# A Nanobody at the Edge of Thioredoxin's β-Sheet

The target is thioredoxin from Gammaproteobacteria: MNTILDNPQIYSVSLDDFEQKVIEASRQRPVLVDLWADWCSPCIVIAPILSQVIAGFEGRVALAKVEVDEEDNMKLAGRYKVRGFPTVILFQNGEEKARFSGAQPASFINNFIQENAEF

The starting binder is a nanobody (VHH): QVQLAETGGGLVQPGGARTLSCAASESISSFEAIGWYRQAPGKPRELVAEITSSGSTTYGDSLKGRFTISRDNAANTVNLQMNNLAPEDTALYYCNAIQYTGGILRFYWGQGTQVTVSS

Co-folded model of the target and the binder:
């Protein structure tokens, strides 16, 4: 029996499971990827804001957190040509749909999701 | 909502040639970049060719010399001339456009056009 994860809204992702937990998962619901680092002050600022916004979507959007200094995760930043942190990327149906960089208020993030994802 | 439509795919003999065309619902001069990606089964999507708003071009490493990207501003299309096609060129070819507005980088994808190089 495939015990489907209870589809947690917010979860960590590494290079090794990015395909499953982001690309393939985005075929079921939009996935927001937060590429961040612990030395990055705006990353620390936006983290609780992202969590709060995602909770407001009540499971309809997932947040995948990629700490770029863990494991080989900087290769994901290279793959997606990330130029600064935080970078927040929206995936849906296996495709990158939109991204922004830097800390943003909750209203910006909520609108970003609403305008660029299909529900 | 930018829409992209690919044409020109199909079955081709080894050594043959094909031109793919991407029509956009907005002026192609408004994009930061527009171009072509391809995806073979079981492989990640990879850059084939890209042309920026300034006219600079970039090609995938193994594709230089056989493929040429160009803009046709009158037709509002971006075209990919593919020559000397081989079985390893078999893939779904996607048009991609990148647009920056309001602090957000947006990625638009076509539905893809299949190119199949028969042995």
């Amino acid at each position: 029996m495939n015990t489907i994860l209870d589809n947690p809204q917010i979860y960590s992702v590494s290079l090794d499971d990015f395909e499953q937990k982001v690309i393939e998962a985005s075929r079921q619901r939009p996935v927001l990827v937060d590429l961040w680092a612990d030395w990055c002050s705006p990353c620390i600022v936006i983290a609780p804001i992202l969590s709060q916004v995602i909770a407001g979507f009540e499971g309809r959007v997932a947040l995948a957190k990629v700490e770029v200094d863990e494991e080989d995760n900087m290769k994901l930043a290279g793959r997606y040509k990330v130029r600064g942190f935080p970078t927040v990327i929206l995936f849906q149906n296996g495709e990158e749909k939109a991204r922004f960089s830097g800390a943003q208020p909750a209203s910006f993030i909520n609108n970003f999701i609403q305008e660029n994802a299909e529900f | 909502q930018v829409q992209l439509a690919e044409t020109g795919g199909g079955l081709v003999q080894p050594g043959g040639a094909r031109t793919l065309s991407c029509a956009a619902s907005e002026s192609i001069s408004s994009f930061e970049a527009i171009g072509w990606y391809r995806q073979a089964p079981g492989k990640p999507r990879e850059l084939v060719a890209e042309i920026t708003s300034s006219g600079s071009t970039t090609y995938g490493d193994s594709l230089k010399g056989r493929f040429t990207i160009s803009r046709d501003n009158a037709a509002n299309t971006v075209n990919l001339q593919m020559n000397n096609l081989a079985p390893e060129d078999t893939a779904l070819y996607y048009c991609n456009a990148i647009q920056y507005t309001g602090g957000i980088l947006r990625f638009y994808w076509g539905q893809g056009t299949q190119v199949t190089v028969s042995s």

None of these nanobodies has been made or assayed, so every structure and binding effect is a prediction. Residues are numbered sequentially along each chain, not by an antibody scheme, and all substitutions are in the binder.

The site centres on a target strand running from Glu95 to Phe100, beside a helix carrying Phe108, Phe112 and Asn116. In the binder's CDR3 loop, Leu105 and Phe107 form backbone hydrogen bonds with the strand, while Ile104 and Arg106 reach the helix. From the binder's framework, Arg45 forms a salt bridge with target Glu95, and Trp109 lies against that same residue.

Each design modifies the baseline, meaning the best design so far.

## CDR3 between strand and helix

Problem: Binder Ile104 rests against target Phe108 and Phe112, and binder Leu105 lies along target Arg99. What happens when both shrink, in Ile104Val/Leu105Gly?

Solution: The design is expected to bind about as well, and the baseline stays. Val104 reaches both rings. Gly105 loses the packing against target Arg99 but keeps the backbone hydrogen bond, which needs no side chain. Binder Trp109 also loses its hydrogen bond to the backbone of target Glu96. The leucine side chain appears dispensable.

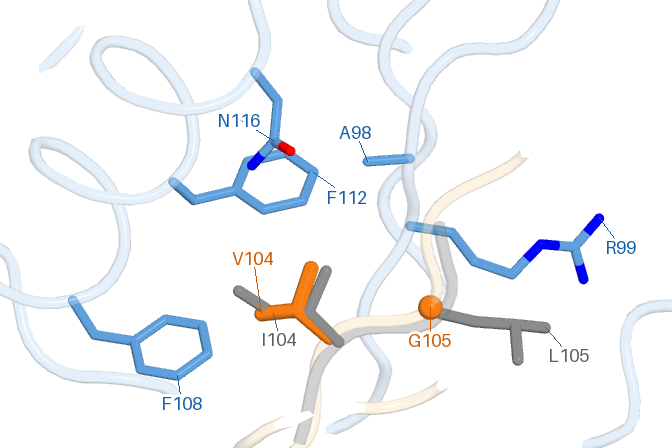
Ile104Val/Leu105Gly beside target Arg99, Phe108 and Phe112, with old side chains gray, new ones orange and target residues blue. Dashes in these pictures mark polar contacts in a single prediction; some don't hold up in repeat predictions, and the text doesn't count them.

Problem: Binder Gly102 grazes target Phe108, Leu105 pairs with the strand, and Arg106 makes a salt bridge to target Glu115 and a hydrogen bond to target Asn116. How does Gly102His/Leu105Ile/Arg106Trp fare?

Solution: A much weaker binder is expected, with no reliable bound position from which to read contacts. Replacing a flexible cation with bulky tryptophan may be responsible, but three simultaneous changes leave the cause open.

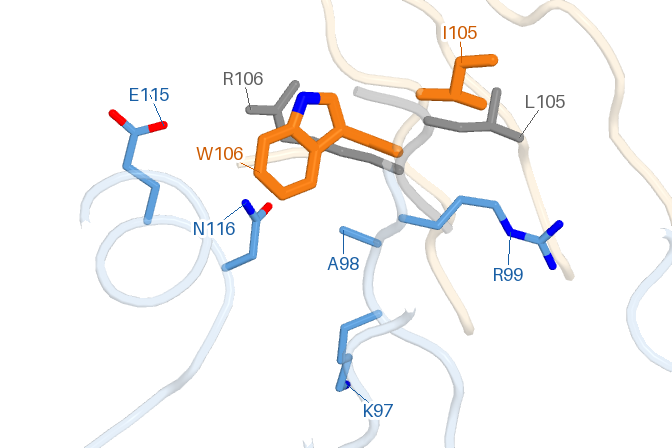
Leu105Ile/Arg106Trp, overlaid on the baseline's pose, near target Arg99, Glu115 and Asn116.

Problem: Ile104Val/Arg106Lys trims the side chain on the target's two phenylalanines and swaps the cation facing target Glu115 and Asn116. Do such conservative changes matter?

Solution: This design is expected to be a stronger binder and becomes the baseline. Val104 retains both rings, while Lys106 only brushes target Lys97, Ala98, Glu115 and Asn116. A salt bridge and a hydrogen bond have gone, so the contacts do not explain the gain.

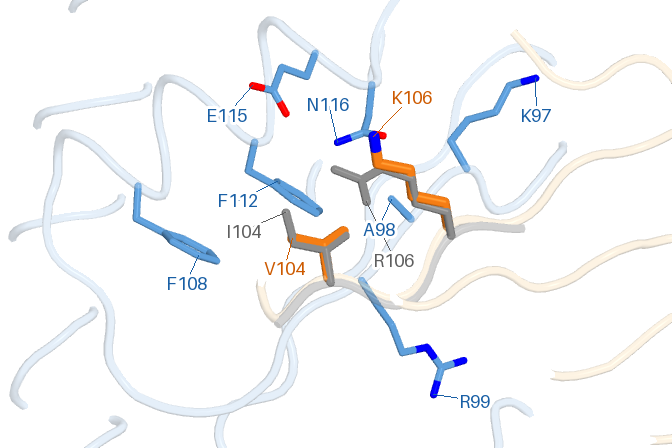
Ile104Val/Arg106Lys among target Phe108, Phe112, Glu115 and Asn116.

Problem: Binder Gly102 and Lys106 touch the target only lightly, and Leu105 bonds to the backbone of target Arg99. What follows from Gly102Leu/Leu105Pro/Lys106Gly?

Solution: Binding is expected to be far weaker, and the nanobody cannot be placed with confidence. Proline lacks the amide hydrogen used in strand pairing, and glycine loosens the chain, so together they plausibly disrupt this segment.

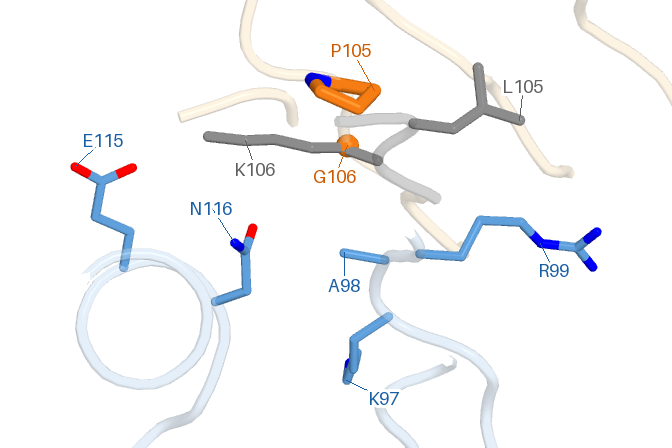
Leu105Pro/Lys106Gly, overlaid on the baseline's pose, along target Lys97, Ala98 and Arg99.

Problem: Binder Gly103 skims target Arg99, Phe100 and Phe108. What does a long side chain do here, in Gly103Arg?

Solution: The result is expected to be a stronger binder, and Arg103 joins the baseline. It hydrogen-bonds to target Gln104 and lies against target Phe108. Arginine probably suits this spot because its hydrocarbon stem can cover a ring while its tip reaches a polar partner.

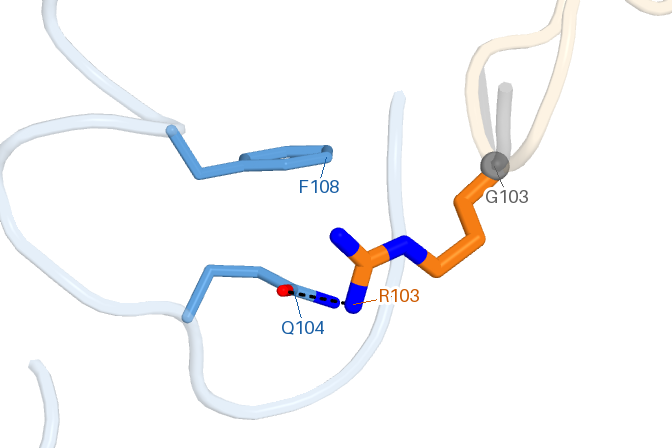
Gly103Arg with target Gln104 and Phe108.

## Along the target's strand

Problem: Binder Thr101 has no lasting target contact, Leu105 lies on target Arg99, and Lys106 brushes target Lys97, Ala98 and Asn116. What about the β-branched set Thr101Val/Leu105Thr/Lys106Val?

Solution: It is expected to be a much weaker binder, and no dependable complex emerges. β-branched residues generally favor strands, but that preference is apparently not enough here.

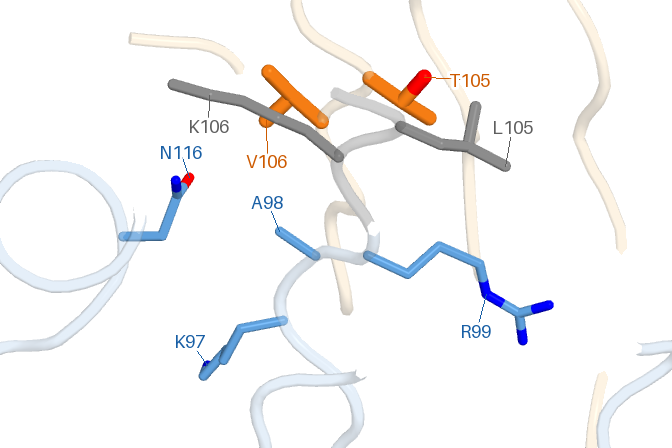
Leu105Thr/Lys106Val, overlaid on the baseline's pose, near target Ala98, Arg99 and Asn116.

Problem: Binder Phe107 spreads across target Glu96, Lys97 and Arg99, sharing the last with binder Leu105. How does Leu105Met/Phe107Lys compare?

Solution: The prediction is for a far weaker binder. Met105 keeps leucine's contacts. Lys107 gains a salt bridge to target Glu96, but covers less of the strand and sits near the positive target Arg99. Binder Lys106 settles against target Ala98 and Asn116, while framework Arg45 loses its packing and Trp109 its hydrogen bond. Repulsion and lost coverage probably outweigh the new ion pair.

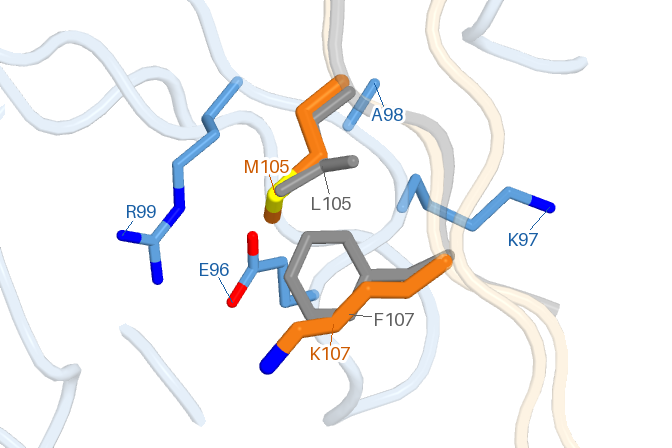
Leu105Met/Phe107Lys against target Glu96, Lys97 and Arg99.

Problem: Binder Arg103 meets target Gln104 and Phe108, Val104 touches target Phe112, and Phe107 covers the strand. Where does Arg103Ser/Val104Ile/Phe107Leu lead?

Solution: A much weaker binder is expected. Ile104 contacts both target rings, but Ser103 loses the hydrogen bond and scarcely reaches target Phe108, and Leu107 no longer lies against target Arg99. The two smaller side chains are the likely cost.

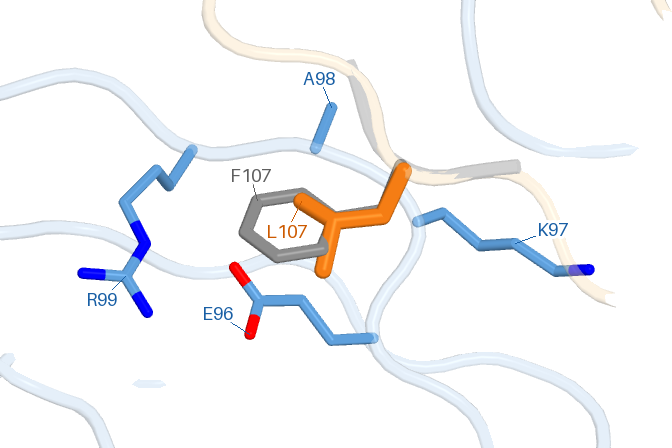
Phe107Leu beside target Glu96, Lys97 and Arg99.

Problem: Leu105Thr/Lys106Ile changes the residue on target Arg99 and its neighbor, which skims target Lys97, Ala98 and Asn116. What is the effect?

Solution: This design is expected to bind far more weakly and has no trustworthy bound arrangement. It shares Thr105 and a branched hydrophobic residue at 106 with Thr101Val/Leu105Thr/Lys106Val, so either feature could be at fault.

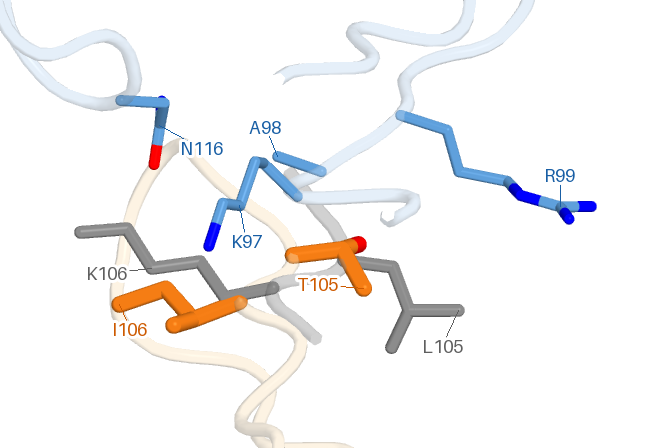
Leu105Thr/Lys106Ile, overlaid on the baseline's pose, near target Lys97, Arg99 and Asn116.

Problem: Phe107Tyr adds only a hydroxyl to the ring covering target Glu96, Lys97 and Arg99. Does it register?

Solution: The tyrosine version is expected to be a weaker binder. It keeps phenylalanine's contacts and even adds a hydrogen bond to target Arg99, so contacts alone give no explanation. Perhaps stripping water from the hydroxyl costs more than the bond returns.

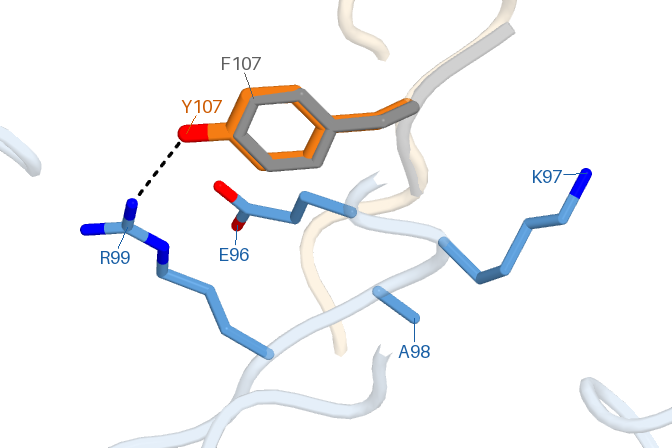
Phe107Tyr over target Glu96, Lys97 and Arg99.

Problem: What if the same ring gives way to an aliphatic side chain, with Phe107Leu alone?

Solution: Weaker binding is expected. Leu107 still touches target Glu96 and Lys97 and keeps the backbone bond, but misses target Arg99. A flat ring probably suits that arginine better. The drop is smaller than with Arg103Ser/Val104Ile/Phe107Leu, suggesting that the other substitutions there add a cost.

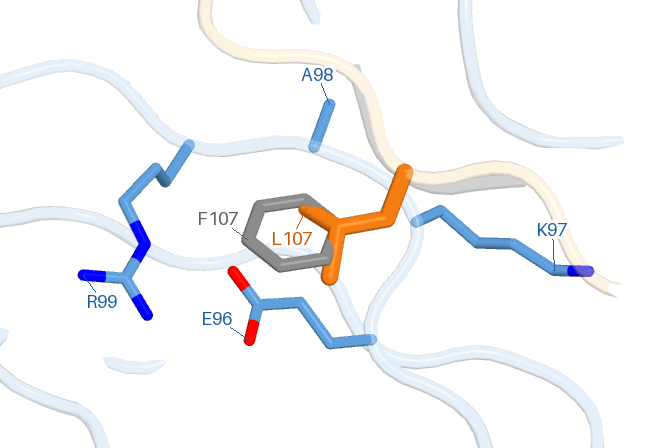
Phe107Leu along target Glu96 through Arg99.

## The CDR3 turn and CDR2

Problem: Binder Arg103 engages target Gln104 and Phe108, Leu105 pairs with target Arg99, and Lys106 makes only glancing contacts. How does Arg103Pro/Leu105Thr/Lys106Val do?

Solution: It is expected to be a far weaker binder, with no convincing placement on the target. Proline removes arginine's polar tip and restricts the backbone, though the recurring Thr105 and Val106 pair may be reason enough.

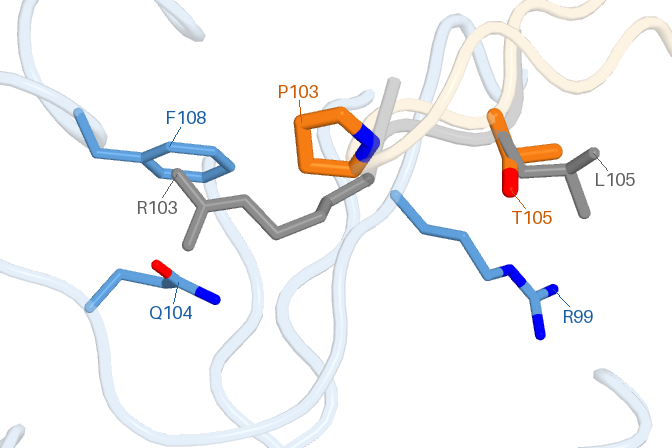
Arg103Pro/Leu105Thr, overlaid on the baseline's pose, near target Arg99, Gln104 and Phe108.

Problem: Binder Ser54, in CDR2, and Thr101 make no persistent target contact, while Leu105 rests on target Arg99. What comes of Ser54Gly/Thr101Val/Leu105Thr?

Solution: Predicted binding is essentially unchanged, and the baseline is kept. Gly54 and Val101 stay out of the interface, and Thr105 retains only the backbone bond. Since Val101 and Thr105 are tolerated here, replacing Lys106 becomes the likeliest cause of the earlier losses in designs containing Thr105.

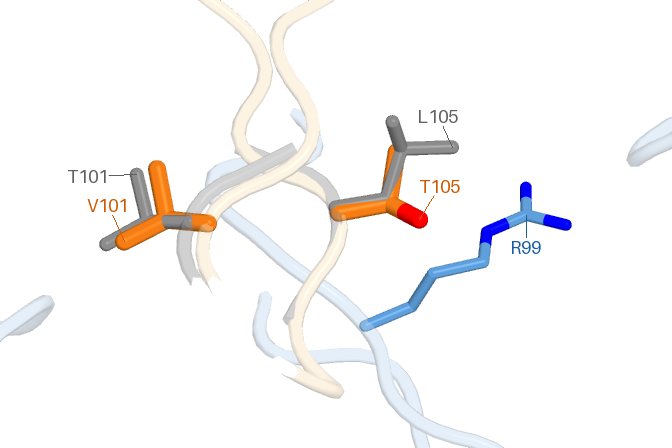
Thr101Val/Leu105Thr with target Arg99.

Problem: Arg103Glu reverses the charge of the residue that bonds to target Gln104 and leans on target Phe108. What should we expect?

Solution: A comparable binder is expected, so Arg103 stays. Glu103 loses the hydrogen bond but still lies against the ring. The advantage over glycine therefore seems to come more from packing than from positive charge or that bond.

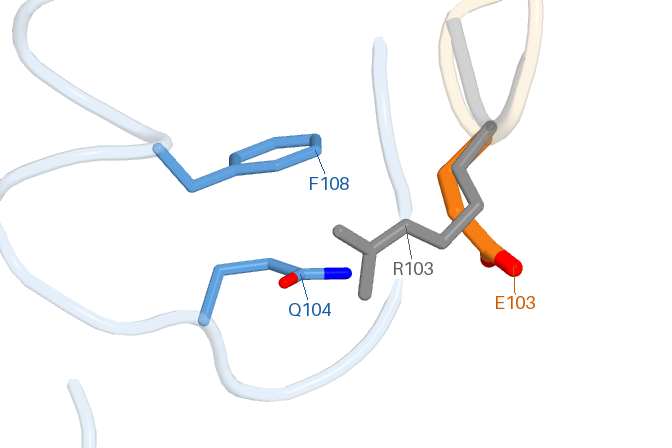
Arg103Glu beside target Gln104 and Phe108.

Problem: Neither binder Thr58, in CDR2, nor binder Gln99 holds a steady target contact, and Leu105 lies on target Arg99. How does Thr58Asp/Gln99Lys/Leu105Thr fare?

Solution: A stronger binder is expected, and all three substitutions enter the baseline. Asp58 forms a salt bridge with Lys81 in a target loop, and framework Pro44 now meets target Arg79. Lys99 finds no steady partner, and Thr105 keeps the backbone bond. The new ion pair is an attractive explanation, but no design isolates it.

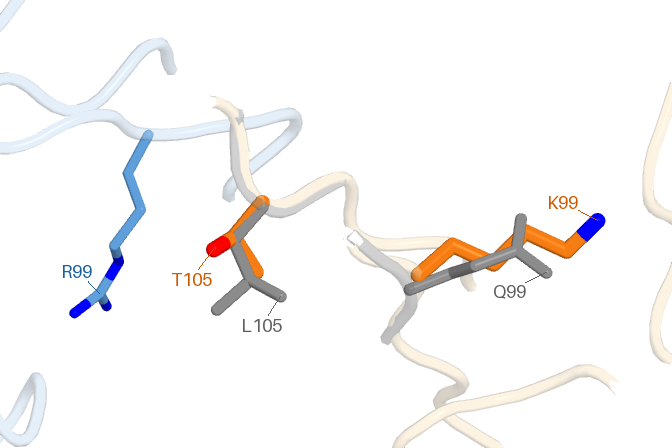
Gln99Lys/Leu105Thr with target Arg99.

## Aromatic contacts and the Lys81 loop of the target

Problem: Binder Thr105 holds target Arg99 through the backbone alone, and Phe107 spans target Glu96, Lys97 and Arg99. What does Thr105Val/Phe107Tyr bring?

Solution: The pair is expected to give a weaker binder. Val105 adds packing against target Arg99, and Tyr107 preserves the ring's contacts, so no lost contact accounts for it. The result with Phe107Tyr alone makes the hydroxyl the main suspect.

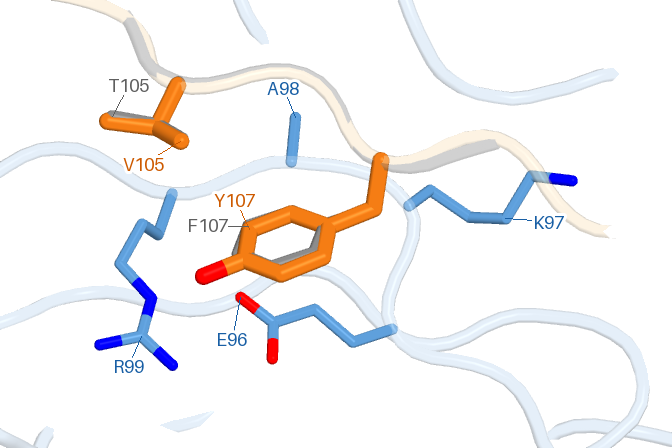
Thr105Val/Phe107Tyr along target Glu96, Lys97 and Arg99.

Problem: Binder Asp58 pairs with target Lys81, Arg103 meets target Gln104 and Phe108, and Val104 sits against target Phe108 and Phe112. What happens with Asp58Gly/Arg103Tyr/Val104Thr?

Solution: Binding is expected to be much weaker. Gly58 gives up the salt bridge, Tyr103 touches both of arginine's partners without a hydrogen bond, and Thr104 retains only target Phe112. Both the missing charge and a hydroxyl on a hydrophobic patch could contribute.

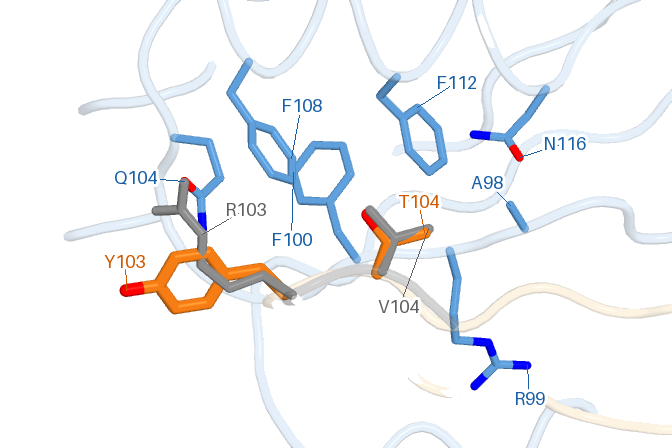
Arg103Tyr/Val104Thr among target Gln104, Phe108 and Phe112.

Problem: In the baseline, binder Glu50 also forms a salt bridge with target Lys81. With Arg103 on target Gln104 and Phe108, and Phe107 on the strand, how does Glu50Gly/Arg103Thr/Phe107Tyr compare?

Solution: This is expected to be a far weaker binder. Gly50 loses the bridge, Thr103 keeps target Phe108 but not Gln104, and Tyr107 adds a hydrogen bond to target Arg99. The drop exceeds that seen for tyrosine alone, hinting at a cost at 50, 103 or both.

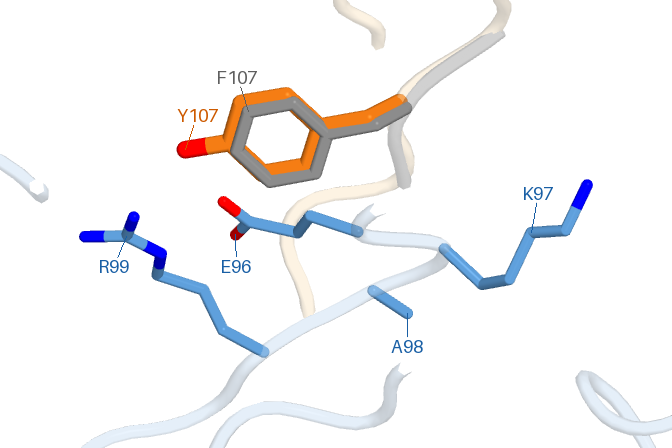
Phe107Tyr beside target Glu96, Lys97 and Arg99.

Problem: Arg103Thr/Val104Thr/Phe107Tyr leaves the salt bridges alone, changing the two residues on target Phe108 and the ring on the strand. What results?

Solution: A much weaker binder is again expected. Thr103 loses the bond to target Gln104, Thr104 slips off target Phe108, and Tyr107 bonds to target Arg99. Poorer coverage of the target's aromatic patch probably compounds the tyrosine penalty, although the shares cannot be separated.

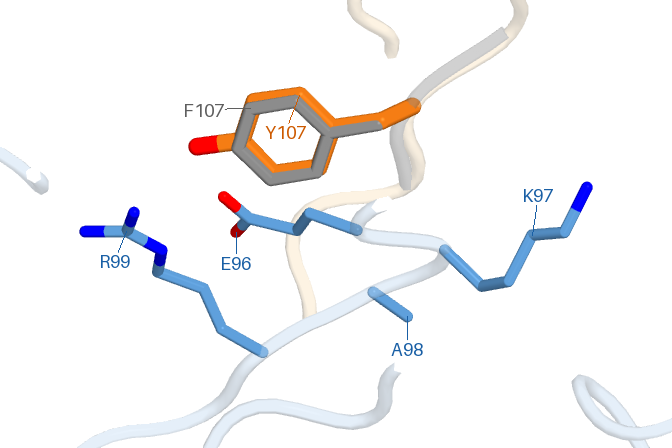
Phe107Tyr facing target Glu96 through Arg99.

## The whole interface

The best design overall is: QVQLAETGGGLVQPGGARTLSCAASESISSFEAIGWYRQAPGKPRELVAEITSSGSTDYGDSLKGRFTISRDNAANTVNLQMNNLAPEDTALYYCNAIKYTGRVTKFYWGQGTQVTVSS

It carries Thr58Asp/Gln99Lys/Gly103Arg/Ile104Val/Leu105Thr/Arg106Lys. Its interface is modelled with confidence, and it is expected to be a much stronger binder than the starting nanobody.

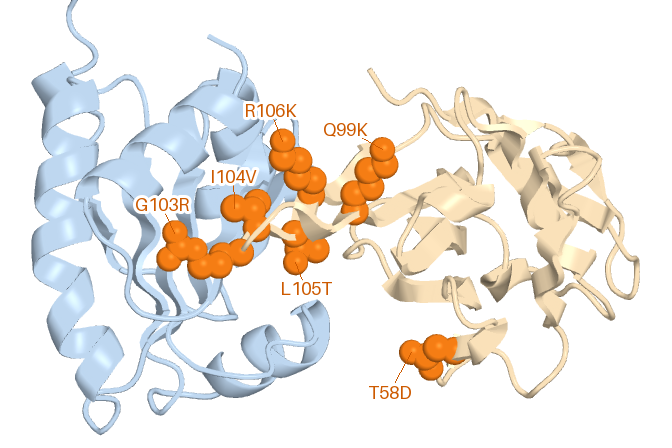
The final complex, with the target pale blue, the binder pale orange and side chains that differ from the start as orange spheres.

The predictions favor a CDR3 whose positions 105 and 107 pair, backbone to backbone, with target Arg99 and Lys97. The side chain at 105 seems to matter little, since leucine, threonine and glycine are all accommodated, though proline is best avoided. At 107 they favor phenylalanine: tyrosine and leucine each weaken predicted binding, and lysine brings a like charge near target Arg99.

Against target Phe108 and Phe112, they favor a long side chain at binder position 103, with either arginine or glutamate serving, and a hydrophobic valine or isoleucine at 104. Designs with short polar residues at these positions fare poorly, though always alongside other changes. At 106 they favor lysine despite its faint contacts, and every design with glycine or a hydrophobic residue there loses its defined placement.

Around this core, the predictions favor complementary charges, with binder Glu50 and Asp58 facing target Lys81, and framework Arg45, alongside Trp109, facing target Glu95.